# Tuning a nanobody against glycine cleavage system H protein

The surface covered by this nanobody is a patch of short strands and loops, where valines, alanines and a phenylalanine lie among acidic side chains. It belongs to the lipoyl-binding domain of glycine cleavage system H protein from Salmonella arizonae. All structures and outcomes here are computed predictions, untested by experiment.

Target sequence: TYTVGITEHAQELLGDMVFVDLPEVGATVSAGDDCAVAESVKAASDIYAPVSGEIVAVNDALSDSPELVNSEPYADGWIFKIK

Starting nanobody: QVQLQESGGGLVQPGGSLRLSCAASGFTSSIRIMSWVRQAPGEGREWVSSIVIRDGEPYYDDSVKGRFTIARDNVKNTLYLLMDSLKSDDTAVYYCTTRVRTEGTRSVEEVWGQGTQVTVSS

Predicted complex (target, then binder):
């Protein structure tokens, strides 16, 4: 199971997040597919699947607290999980 | 479709004030964030301020924090930038921008107004 968030580079370019569009749990994706969108006040960025598989979890907290994506990228800021 | 039109720019002395306006029209219910971006001659674009529509939360670049105020009139669908304590390096074309979601996709697209010139000179 892979846990996906933003890269450190994307975190620096975007600044604080204000919206996250999450994938649907149960969706099948291929490596490189667009799975989510993270938006800051400055920009929007696509988040890609790192591997092919099934989306098994999404971080519903990001609907109310999108800033977690870059404030806690290794903790509560995860976006989705692939099996 | 969303259209944006800026107004209110002009020539002002250092220390002076201006209020910029941005009228939004078209399918404005799709707007989630509105922003001001400026560009000085020969420079790249510089983000100035944004407001998140849902909660009214304002955001500012450090260079303008405490001097500029972003506000929105929900009834008129108009975004404002109140600029106080203007300095010569605030001279730029100021653009109003937003992002809208392309129908049927997760993709977003930027919408820009025409810009309004602000010149700060003694």
């Amino acid at each position: 199971t892979y846990t996906v968030g933003i890269t450190e580079h994307a975190q620096e370019l975007l600044g604080d997040m204000v919206f996250v569009d999450l994938p649907e749990v149960g969706a099948t994706v291929s490596a490189g597919d667009d799975c989510a969108v993270a938006e800051s006040v400055k920009a929007a960025s696509d988040i890609y699947a790192p591997v092919s598989g099934e989306i098994v979890a999404v971080n519903d907290a990001l609907s109310d607290s999108p800033e977690l994506v870059n404030s806690e990228p290794y903790a509560d800021g995860w976006i989705f999980k692939i099996k | 479709q969303v259209q944006l039109q800026e107004s209110g720019g002009g020539l002002v002395q250092p220390g002076g004030s201006l209020r910029l306006s941005c009228a939004a029209s078209g399918f404005t219910s799709s707007i989630r964030i509105m922003s001001w971006v400026r560009q000085a001659p020969g420079e790249g674009r510089e983000w100035v301020s944004s407001i998140v529509i849902r909660d009214g939360e304002p955001y500012y670049d450090d260079s303008v924090k405490g001097r500029f105020t972003i506000a929105r009139d929900n009834v008129k669908n108009t975004l404002y930038l109140l600029m106080d304590s203007l300095k010569s390096d605030d001279t730029a074309v100021y653009y109003c921008t937003t992002r809208v979601r392309t129908e049927g996709t997760r993709s977003v697209e930027e919408v820009w107004g025409q810009g309004t010139q602000v010149t700060v000179s003694s």

Numbering is sequential along each chain, not by an antibody scheme. Initially, the binder's CDR1 and CDR2 loops covered target V18, F19 and V41, while CDR3 reached target C35 through A44. Each mutant was built on the running best.

## 1. R32H+R99F+R106H

Binder R32, in CDR1, lay against target F19 and formed salt bridges with D21 and E39. In CDR3, R99 engaged target E39, S40 and A43, while R106 covered target C35, A36 and V37. Replacing all three was predicted to be tolerated, without displacing the starting design.

H32 kept target F19, F99 met target A43 and A44, and H106 hydrogen-bonded to target D21. The new contacts may have offset the lost salt bridges.

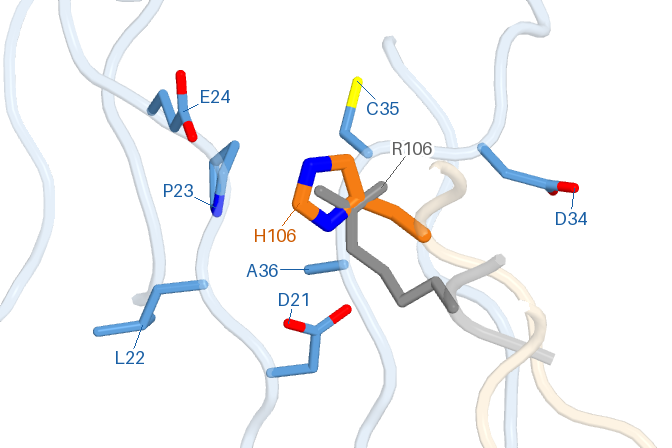
R106H near target D21, P23 and C35, with the old side chain gray, the new one orange and target residues blue. Only one of the repeated predictions is pictured each time, with dashes for its possible hydrogen bonds; a bond that most other predictions lack is treated as absent in the text.

## 2. R54N+R99Y+V108Y

R54, in CDR2, grazed target F19 and S63, R99 paired with target E39, and V108, in CDR3, touched target A44. Computed binding hardly moved, and the mutant was set aside.

N54 made no stable contact. Both tyrosines reached target A44, with Y108 also meeting target V37 and D46, perhaps trading charge pairing for aromatic packing.

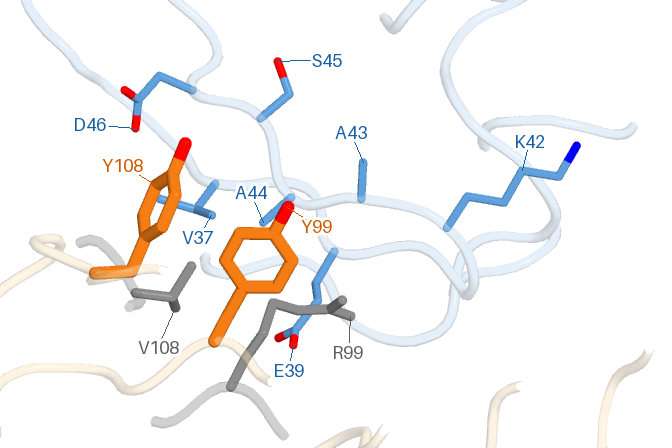
R99Y and V108Y with target V37, A43, A44 and D46.

## 3. R32E+R101Y

R32 paired with target D21 and E39, while R101, in CDR3, only brushed D21. The result was a large predicted loss.

The binder could not be placed reliably, leaving its contacts unknown. Repulsion between E32 and the target's acids is plausible, though neither mutation was tested alone.

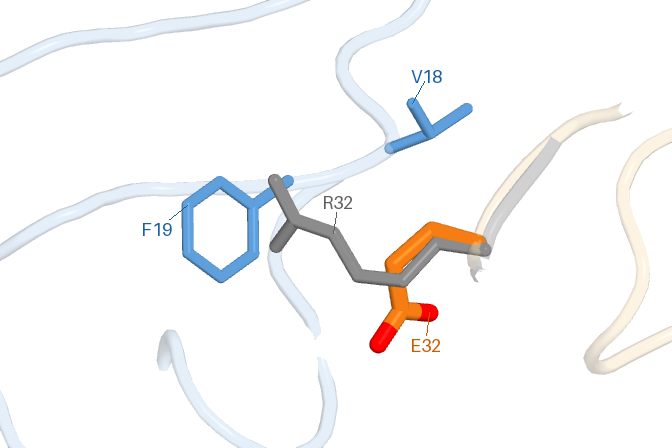
R32E near target V18 and F19, with the old binder laid onto the new pose.

## 4. R32N+R106M

These mutations removed the arginine beside target F19, D21 and E39 and the one along target C35 to V37. Computed binding went down.

The pose was too uncertain to explain why. Lost charge alone seems insufficient, since mutant 1 gave up both arginines without an overall penalty.

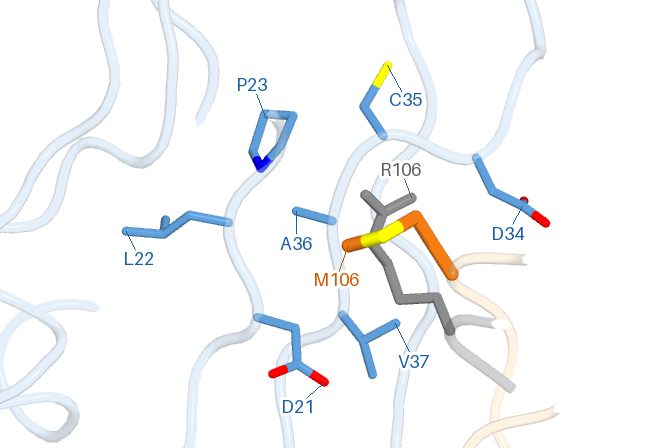
R106M beside target C35, A36 and V37.

## 5. S35M+S50Y+R99Y

Binder S35, in CDR1, skimmed target V41, and binder S50, in CDR2, rested against it. R99 paired with target E39. Together the mutations were predicted to be severely damaging.

No dependable pose emerged. Because R99Y had been tolerated in mutant 2, crowding around target V41 by the serines' replacements is a reasonable guess.

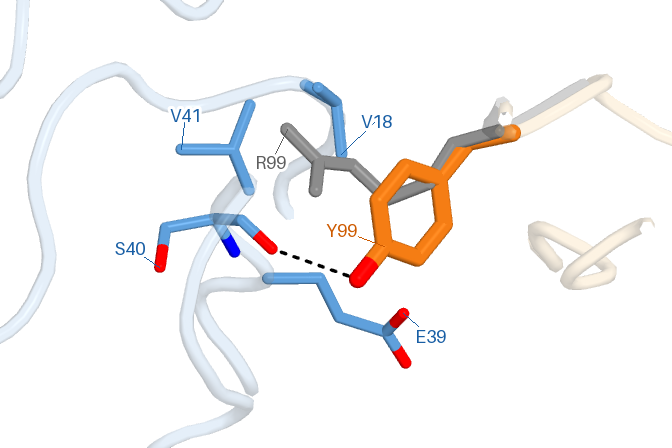
R99Y with target E39, S40 and V41, the old binder superimposed on the new pose.

## 6. R106H

Here only R106, lying along target C35, A36 and V37, was replaced. The predicted effect was neutral, so the starting design remained the running best.

H106 still touched target C35 and A36 and hydrogen-bonded to the C35 backbone, suggesting that a compact polar ring could stand in for arginine.

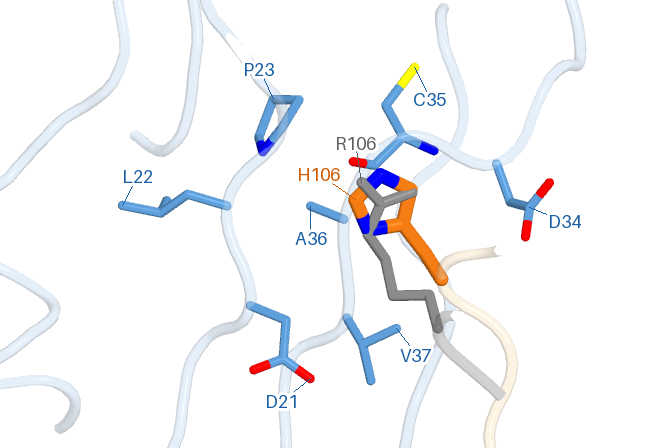
R106H alongside target C35, A36 and V37.

## 7. R32H+T105R+R106H

T105, in CDR3, had no lasting partner. R32 engaged target F19, D21 and E39, and R106 covered target C35 to V37. The combination was predicted to be advantageous and became the running best.

R105 formed a salt bridge with target D34, H106 hydrogen-bonded to target D21, and H32 stayed against target F19. Both histidines had appeared in the neutral mutant 1, so the new charge pair is an appealing explanation, but T105R was never isolated.

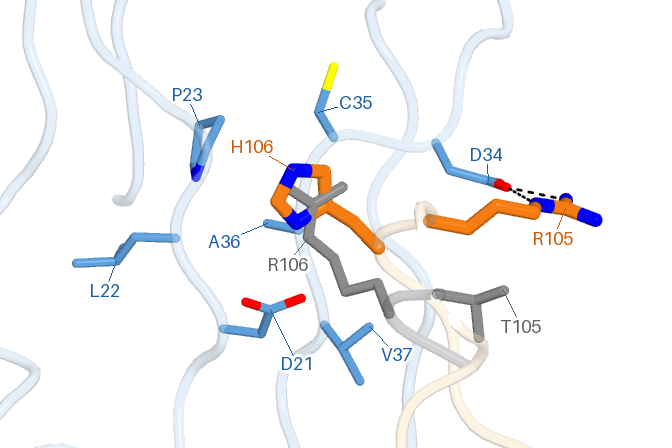
R106H and T105R with target D21, D34, C35 and A36.

## 8. I33Y

In the running best, CDR1 residue I33 leaned on target V41. The predicted effect of tyrosine was strongly negative.

The complex had no trustworthy arrangement. Possibly the long, rigid side chain did not fit the space that isoleucine occupied.

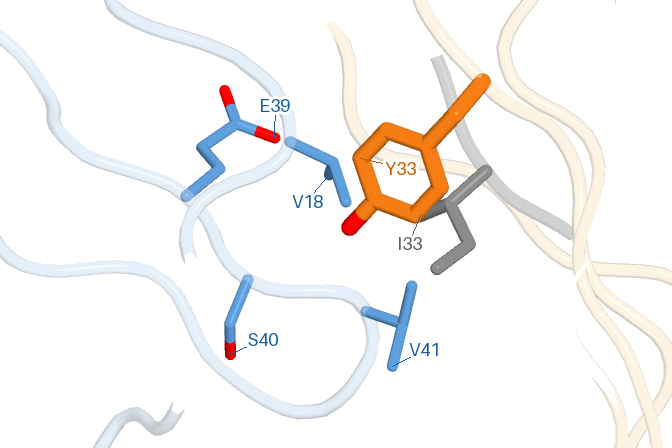
I33Y near target V18, E39, S40 and V41.

## 9. H32F

Binder H32 sat against target F19. Swapping it for phenylalanine brought a predicted loss.

F32 touched target F19 and E39, while binder R99 lost its packing against E39. A ring unable to hydrogen-bond may be a poorer neighbor for that acid.

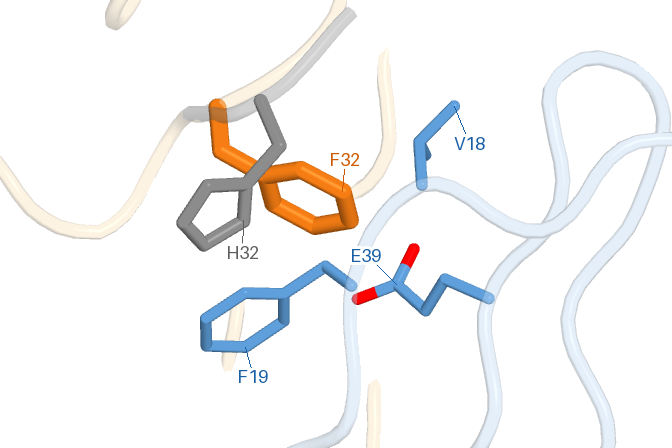
H32F beside target V18, F19 and E39.

## 10. H32Y+S107W+V108H

H32 contacted target F19, S107 in CDR3 lightly touched target D34, V37 and D46, and V108 rested on target V37. This set was predicted to be damaging.

Y32 hydrogen-bonded to target E39, but W107 and H108 made only glancing contacts. Poorer packing on target V37 may have outweighed the new bond, although the three effects cannot be separated.

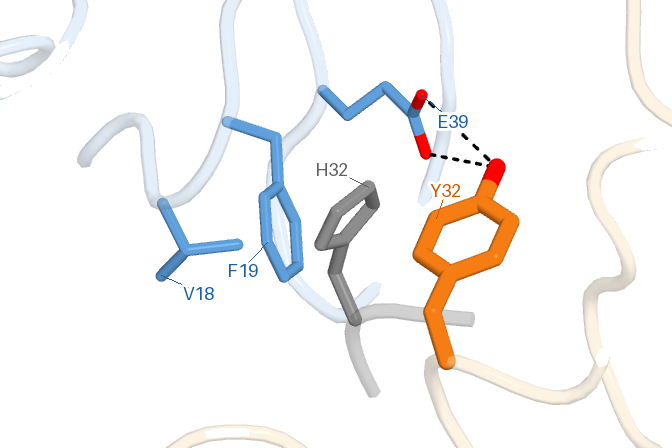
H32Y with target V18, F19 and E39.

## 11. V52L

V52, in CDR2, nestled against target V18. With leucine there, computed binding fell.

L52 kept that contact, but across the interface binder R101 and R105 lost their salt bridges to target D21 and D34. The longer side chain may have nudged the whole binder.

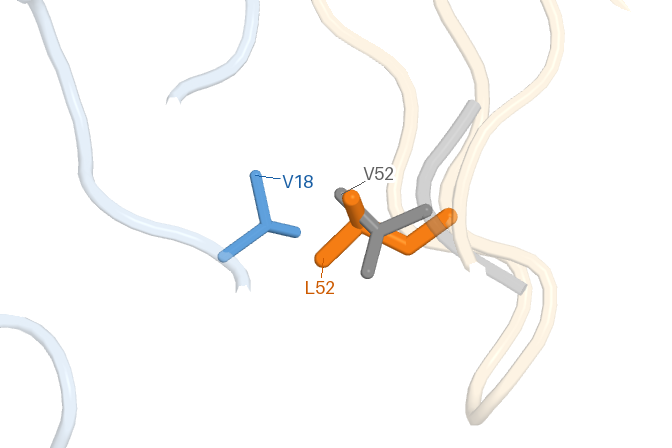
V52L next to target V18.

## 12. S35Y+R99F

Binder S35 now had no consistent contact, while R99 held a salt bridge to target E39 and a hydrogen bond to the target's S40 backbone. The pair gave a predicted gain and was carried forward.

Y35 took over the bond to S40 and lay against target V41, K42 and A43. F99 covered target A43 and A44, and binder H32 gained a hydrogen bond to target E39. Arginine's polar roles seem to have passed to other residues as packing increased, though neither mutation can be credited alone.

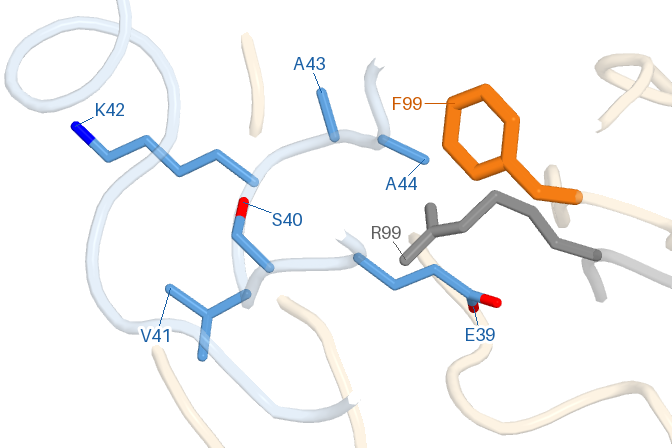
R99F with target E39, S40, A43 and A44.

## 13. I33V

By now I33 touched target V18, E39 and S40. Trimming it to valine left computed binding about level, and the running best kept isoleucine.

V33 retained only target V18, suggesting that the other contacts contributed little.

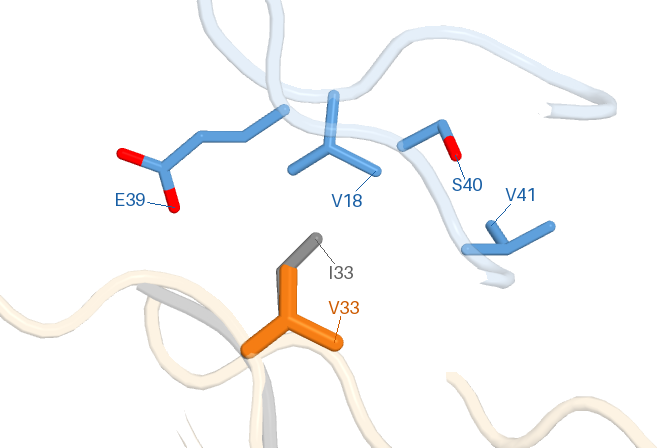
I33V beside target V18, E39, S40 and V41.

## 14. T102I

T102, in CDR3, made no persistent contact with the target. Computed binding went up slightly with isoleucine, and the mutation was kept.

I102 had no steady partner either, although binder S107 gained a hydrogen bond to target D46. The contacts offer no direct explanation, but the loop may have shifted.

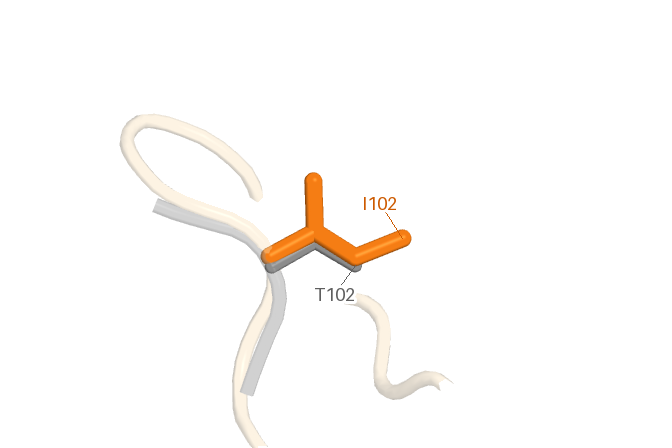
T102I, with no target residue close enough to be drawn.

## What this target wants from a binder

The overall best design carried R32H+S35Y+R99F+T102I+T105R+R106H. It was predicted to be far better than the start, with moderate confidence in its modelled interface.

Final sequence: QVQLQESGGGLVQPGGSLRLSCAASGFTSSIHIMYWVRQAPGEGREWVSSIVIRDGEPYYDDSVKGRFTIARDNVKNTLYLLMDSLKSDDTAVYYCTTFVRIEGRHSVEEVWGQGTQVTVSS

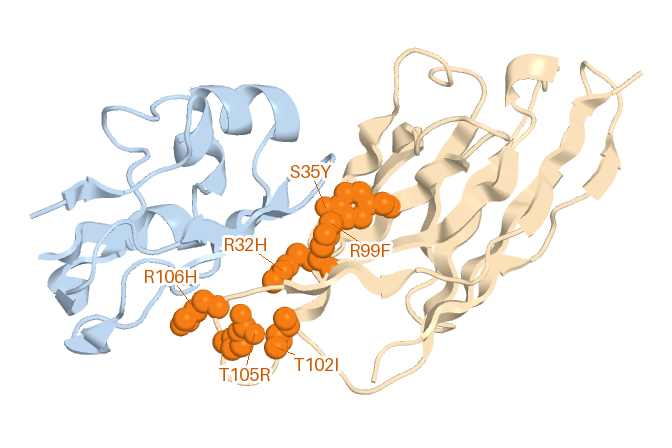
The final complex, with the target pale blue, the binder pale orange and side chains that differ from the start as orange spheres.

The predictions favor close packing around target S40 to A44, supplied by binder Y35 and F99 together, with binder W47, S50 and Y59 surrounding target V41. They also favor modest aliphatic side chains: isoleucine or valine at binder position 33 and valine at 52, both against target V18. Binder position 108 appears to need a side chain that covers target V37, as valine and tyrosine did.

The target's acids were best met by well-placed polar partners: binder H32 for target E39, binder R101 and H106 for target D21, binder R105 for target D34, and binder S107 for target D46. Placement seemed to matter more than total positive charge.

The predictions argue against tyrosine at binder position 33, leucine at 52 and phenylalanine at 32. With less certainty, because these changes came in combinations, they also discourage an acid at 32 and bulky rings at 50 or 107.